How does a binder hold a site where small hydrophobic patches lie among polar groups? On this DUF1330 domain-containing protein from Alphaproteobacteria, helices present alanines and leucines beside glutamines and a histidine, while a nearby strand and loop add charges and backbone hydrogen-bonding groups. Covering the nonpolar surface tends to help, but any polar group stripped of water needs a new partner.

The target sequence is: MPGYLIFEIEITDEAAWQHYREVAGPIMAAGGGRFVLSGDRIESLEGGWQPATISVVEFPSADAARQFYHSDDYQKVVALRQLASRGKGILVDV

The starting design, a helical minibinder of 84 residues, is: NPYSRLAYFELFQIAKRKLEAKGRSKEYEKFEADVLERFAKKRQAIEERHRSKKGGITEKEREELIEEAKLLAKKKIIKAIESV

Structure prediction before any mutation:
């Protein structure tokens, strides 16, 4: 049963965001994460929900996703993401 | 202040280059880590307050506190640049 980390992100510093992606990519892959969806051409259909970007990262399980999110390796780069952007994140257990 | 208009990433790059030019690369690495760690701790505390059922903060307050923490991180980098 896979687990998912879902982020909606508004990039506020493009150069910093590129740096975050370069650093975070290998760490996410090593943690078992696989990008299922990452998009920024988004049309709101209902409820006025208009995120700037949506990213969905799949993990082997919700526990794996949770362990990755709280891992020391990932938490070191979370600050880079947050300084480069505004946003929200959730974990989805299916 | 000419540095105030720059993004935090550009400021980190300036601090890095100045310290590396003076042979202080290890000092830069520690400085960067400290700035990021301090910001992460502030951000984590704000998230915990936002999730709290007792005395929690609103989404607007959460956003405001995070932006204040970003500003503090930026000011710390500027101060480091000016001290080199």
């Amino acid at each position: 049963m896979p687990g998912y980390l879902i982020f909606e992100i508004e990039i506020t510093d493009e150069a910093a965001w590129q740096h975050y992606r370069e650093v975070a990519g290998p760490i996410m892959a090593a943690g078992g994460g696989r990008f299922v969806l990452s998009g920024d051409r988004i049309e709101s259909l209902e409820g006025g929900w208009q995120p700037a970007t949506i990213s969905v990262v799949e993990f082997p399980s919700a526990d794996a996703a949770r362990q990755f999110y709280h891992s020391d390796d990932y938490q070191k780069v979370v600050a880079l993401r947050q300084l480069a952007s505004r946003g929200k994140g959730i974990l989805v257990d299916v | 202040n000419p540095y105030s208009r720059l993004a935090y990433f550009e400021l980190f790059q300036i601090a890095k280059r100045k310290l590396e030019a003076k042979g202080r690369s290890k000092e830069y690495e520690k400085f960067e880590a400290d700035v990021l760690e301090r910001f992460a701790k502030k951000r984590q505390a704000i998230e915990e307050r936002h999730r709290s059922k007792k005395g929690g903060i609103t989404e607007k307050e959460r956003e405001e506190l995070i932006e204040e923490a970003k500003l503090l991180a930026k000011k710390k980098i500027i101060k480091a640049i000016e001290s080199v």

All structures and outcomes here are computed predictions, with no measured affinities behind them. Each mutant is made from the best design so far and compared with it.

What happens with alanine in place of Ser52, in a binder loop? Predicted affinity is essentially unchanged, and serine stays. Neither residue makes a lasting contact with the target, so the hydroxyl appears to contribute little to the interface.

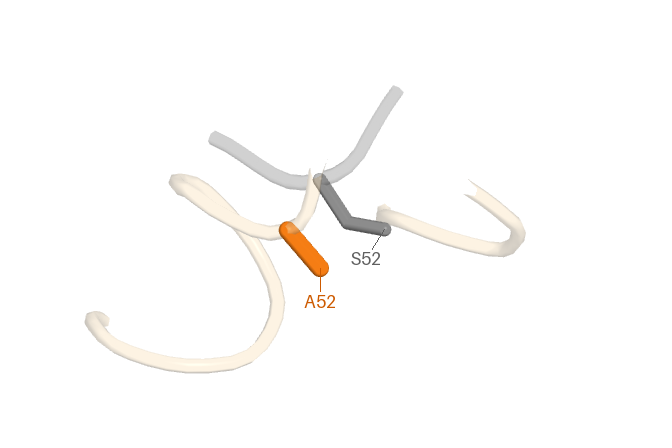
Alanine (orange) in place of binder Ser52 (gray), with no target residue, blue in other close-ups, near enough to be drawn. The close-ups each come from a single predicted structure, whose polar contacts are dashed; some don't hold up in repeat predictions, and the text doesn't count them.

How does tryptophan in place of Tyr8 fare in the binder's first helix? The modelled interface is about as good as before, so the edit is not kept. Tyrosine rests against target Ala16, Leu83 and Ala84 and hydrogen-bonds to the backbone of Leu80. Tryptophan covers target Ala16, Leu80 and Leu83 and bonds to the backbone of Leu83, apparently an even trade between aromatic hydrogen-bond donors.

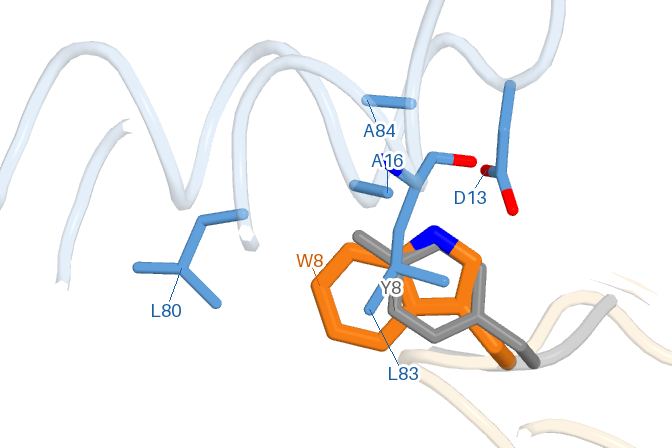
Tryptophan in place of binder Tyr8, with target Asp13, Ala16, Leu80, Leu83 and Ala84.

What does tyrosine in place of Lys70 do in the binder's third helix? Predicted affinity falls, and lysine is retained. Lysine lies against target Leu83 and hydrogen-bonds to the backbone of Gln82 and Ser85, a role suited to a flexible carbon chain tipped with an ammonium group. The tyrosine cannot be placed reliably, so loss of those bonds is a plausible but uncertain explanation.

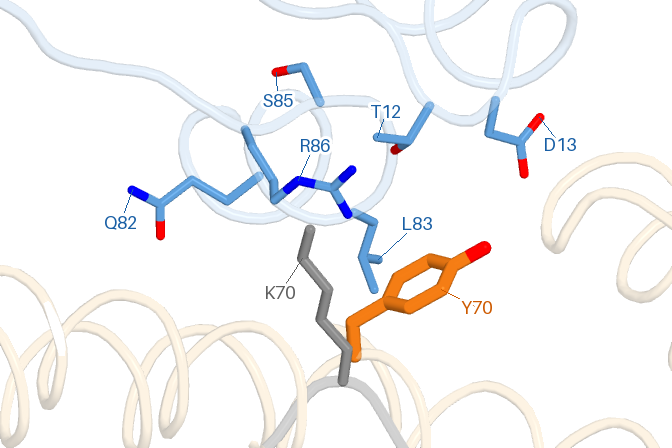
Tyrosine in place of binder Lys70, with target Thr12, Asp13, Gln82, Leu83, Ser85 and Arg86.

What about histidine in place of the binder's Tyr8? Predicted affinity holds roughly level, and tyrosine stays. The smaller ring still meets target Leu83 but gives up Ala16, Ala84 and the bond to the Leu80 backbone. Target Leu83 is the contact common to all the rings tried here, which suggests that the others are dispensable.

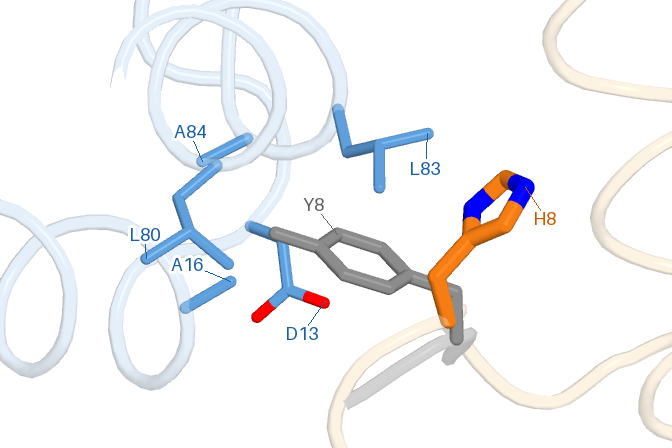
Histidine in place of binder Tyr8, with target Asp13, Ala16, Leu80, Leu83 and Ala84.

How does the binder respond to valine in place of Phe39, in its second helix? The predicted effect is about neutral, and phenylalanine remains. The ring spans target Ala79, Gln82 and Leu83, whereas valine reaches only Ala79. Binder Lys70 meanwhile settles against target Gln82, perhaps making up for some of the lost contact.

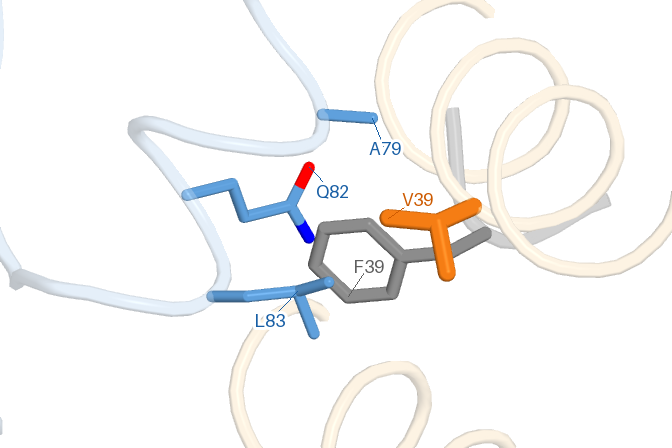
Valine in place of binder Phe39, with target Ala79, Gln82 and Leu83.

What follows from glycine in place of Ala7, in the loop just before the binder's first helix? Predicted affinity rises, and this mutant becomes the best design so far. Both residues only graze target Asp13, so the contacts do not explain the gain.

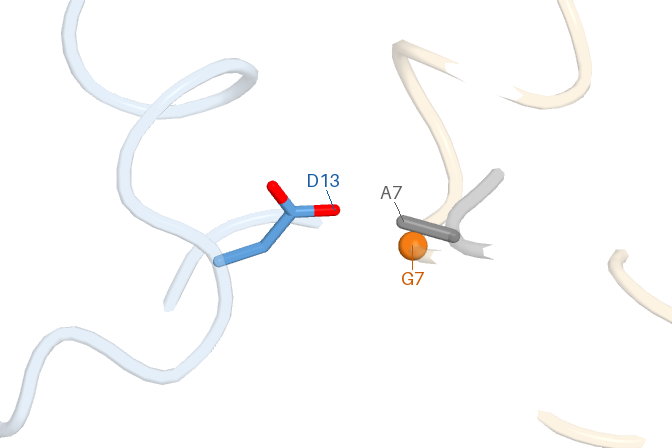
Glycine in place of binder Ala7, with target Asp13.

What does glycine in place of Leu36 do in the binder's second helix? The modelled interface deteriorates, so leucine stays. Leucine sits against target Ala79 and Leu80, while glycine hardly reaches Ala79. The likely cost is lost hydrophobic contact, and glycine also tends to destabilize helices.

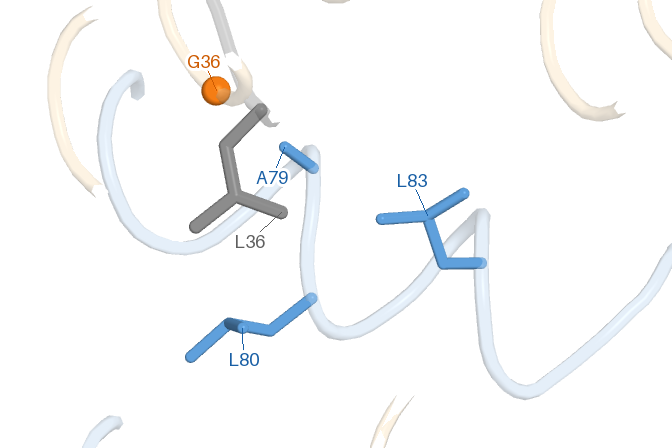
Glycine in place of binder Leu36, with target Ala79, Leu80 and Leu83.

And phenylalanine in place of the same Leu36? Predicted affinity decreases, and the edit is dropped. The ring keeps target Leu80 but exchanges Ala79 for Leu83. Both replacements weaken or lose the contact with target Ala79, suggesting that leucine's shape matters as well as its hydrophobicity.

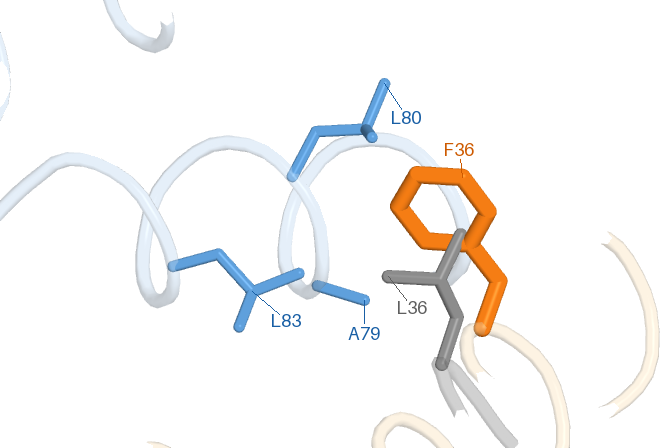
Phenylalanine in place of binder Leu36, with target Ala79, Leu80 and Leu83.

How does valine in place of Arg43 fare, farther along the binder's second helix? The modelled interface improves, and valine is carried forward. In the design being edited, arginine both touches target Gln82 and hydrogen-bonds to it, while valine keeps only the packing. That bond may not repay the cost of holding a long, charged side chain in position.

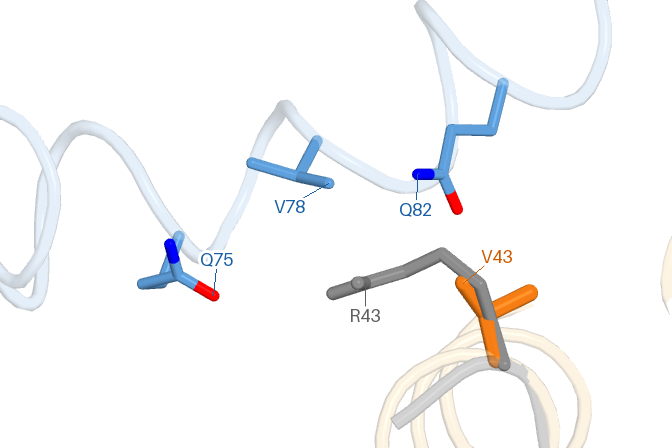
Valine in place of binder Arg43, with target Gln75, Val78 and Gln82.

What comes of lysine in place of Glu32, a charge reversal in the binder's second helix? There is no clear change in predicted affinity, so glutamate remains. It has no persistent target contact, and lysine merely brushes target His19, consistent with a position at the rim of the interface.

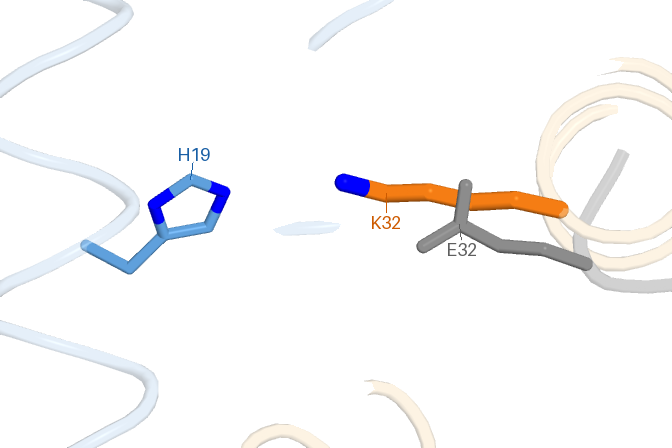
Lysine in place of binder Glu32, with target His19.

What happens with asparagine in place of the binder's Lys70? The predicted effect is negative, and lysine stays. Asparagine still touches target Leu83 and now bonds to its backbone, but loses the backbone bonds to Gln82 and Ser85, probably for lack of reach. Binder Tyr8, whose contacts have shifted since the start, regains target Ala16, Ala84 and its bond to the Leu80 backbone without offsetting the loss.

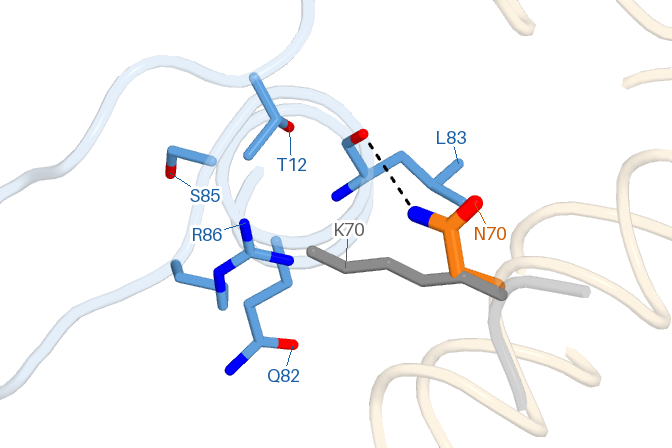
Asparagine in place of binder Lys70, with target Thr12, Gln82, Leu83, Ser85 and Arg86.

How does the binder take lysine in place of Gly7? Predicted affinity stays about the same, and glycine is retained. Where glycine only skims target Asp13, lysine lies against it and hydrogen-bonds to the backbone of target Thr12. The backbone of binder Tyr8, however, loses a bond to target Asp13, so gains and losses may cancel. Since lysine does about as well, small size alone is unlikely to explain glycine's advantage over alanine.

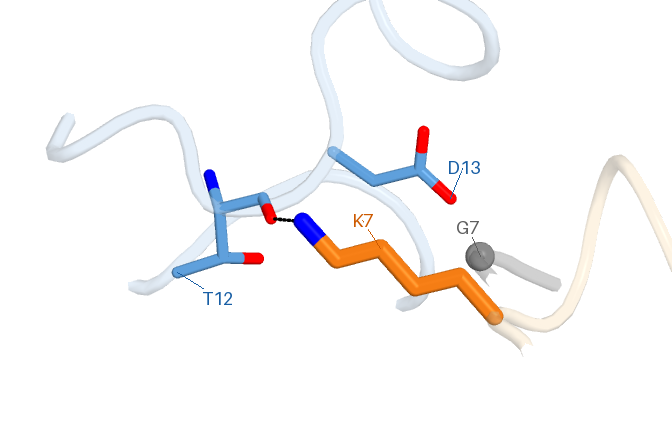
Lysine in place of binder Gly7, with target Thr12 and Asp13.

What does aspartate in place of the binder's Phe39 do? Predicted affinity falls, and phenylalanine is kept. Like valine earlier, aspartate holds target Ala79 and loses Gln82 and Leu83, while binder Lys70 picks up target Gln82. The bond from binder Tyr8 to target Asp13 also goes, though the Lys7 mutant tolerates that loss. The likelier problem is a carboxylate beside nonpolar surface, where shedding water is costly.

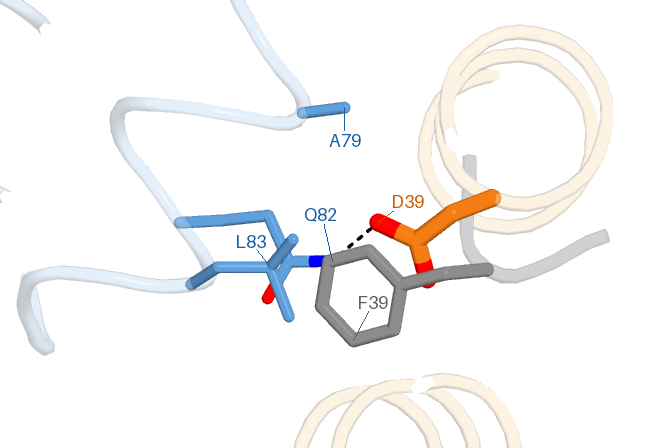
Aspartate in place of binder Phe39, with target Ala79, Gln82 and Leu83.

What about arginine in place of Ala40, in the binder's second helix? Predicted affinity increases, making this the best design so far. Alanine makes only glancing contact with target Ala79, whereas arginine hydrogen-bonds to target Gln75. Its length appears to bring a donor to an amide that alanine cannot engage.

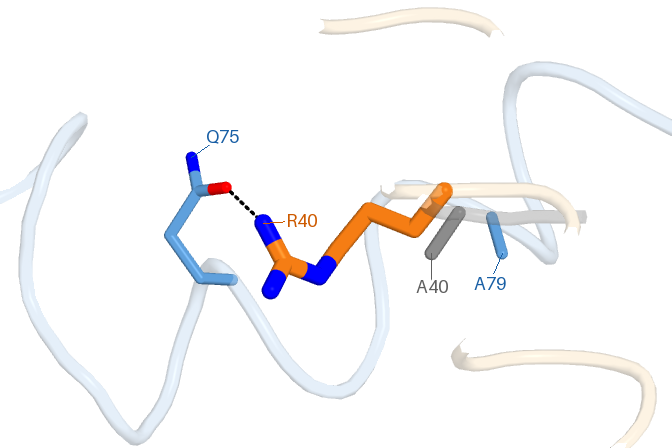
Arginine in place of binder Ala40, with target Gln75 and Ala79.

How does histidine in place of Phe9 fare in the binder's first helix? The predicted effect is positive, and the edit is carried forward. Both rings lie against target Ala15, Ala16 and His19, so the contacts leave the gain unexplained. A smaller, more polar ring may suit a patch that is itself partly polar.

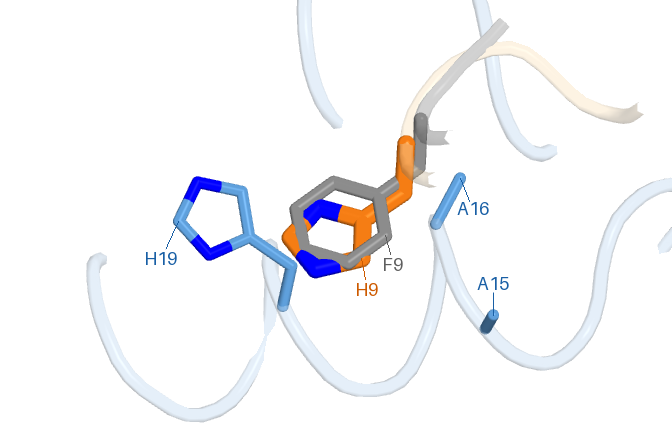
Histidine in place of binder Phe9, with target Ala15, Ala16 and His19.

What does lysine in place of Glu32 do in the current binder? Predicted affinity decreases, and glutamate stays. As before, glutamate has no stable contact and lysine just brushes target His19, so contacts do not account for the different outcome. The binder has since acquired Arg40 and His9, and the added positive charge of Arg40 might make another less welcome.

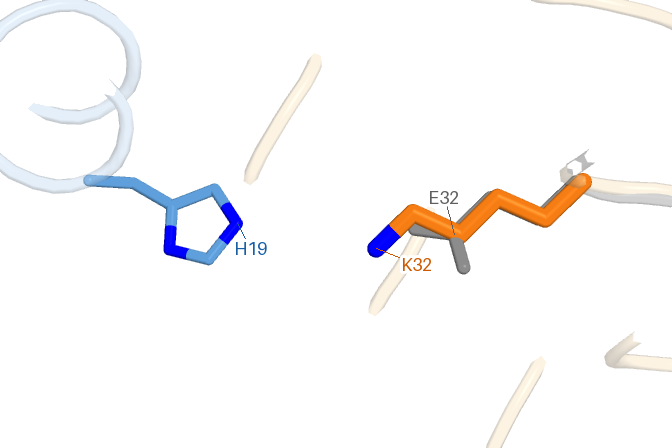
Lysine in place of binder Glu32, with target His19.

What follows from histidine in place of the binder's Val43? The modelled interface improves, and histidine is kept. It preserves valine's packing against target Gln82 and adds a hydrogen bond to it, while binder Arg40 gains packing against target Gln75 and Val78. The original Arg43 can also bond to target Gln82, so the advantage may lie in making that bond with a compact, mostly neutral side chain, or in the closer fit of binder Arg40.

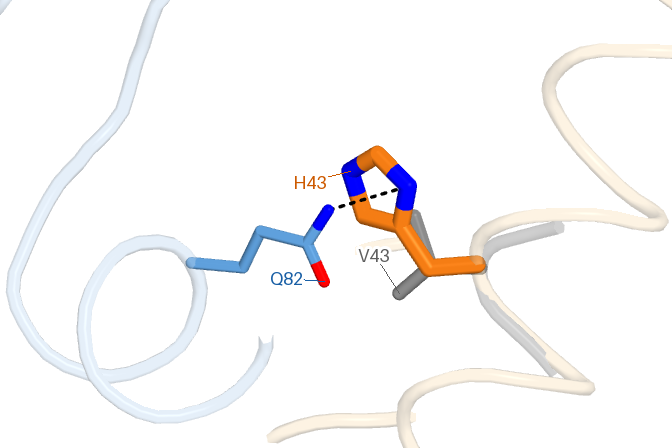
Histidine in place of binder Val43, with target Gln82.

This mutant is the best design overall, with predicted affinity far above that of the start. It carries glycine in place of Ala7, histidine in place of Phe9, arginine in place of Ala40 and histidine in place of Arg43, and its interface is modelled with confidence.

Its sequence is: NPYSRLGYHELFQIAKRKLEAKGRSKEYEKFEADVLERFRKKHQAIEERHRSKKGGITEKEREELIEEAKLLAKKKIIKAIESV

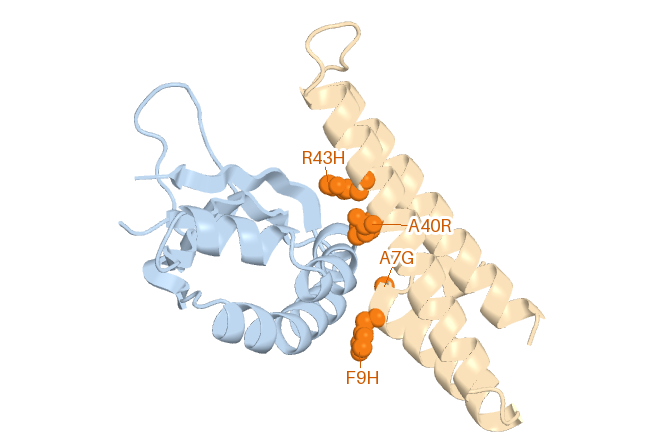
The whole final complex, with the target pale blue, the binder pale orange and side chains that differ from the start as orange spheres.

The predictions favor a hydrophobic center bordered by well-placed polar groups. Binder Leu36 and Phe39 together cover target Ala79, Leu80 and Leu83. Leucine is preferred at binder position 36, while position 39 accepts either phenylalanine or valine. Beside them, the favored residues are a long donor, Arg40, for target Gln75 and a compact hydrogen-bonding ring, His43, for target Gln82.

In the binder's third helix, position 70 appears to need lysine's reach to the backbone of target Gln82 and Ser85. Binder Arg62 bonds to the backbone of target Gly87, and binder Glu67 forms a salt bridge with target Arg86, though no mutant tests either. Near the binder's amino terminus, the predictions favor glycine or lysine at position 7, accept several rings at position 8 against target Leu83, and prefer histidine to phenylalanine at position 9.

They argue against glycine or phenylalanine at binder position 36, aspartate at 39, arginine at 43, and tyrosine or asparagine at 70, as well as lysine at 32 once Arg40 and His9 are present.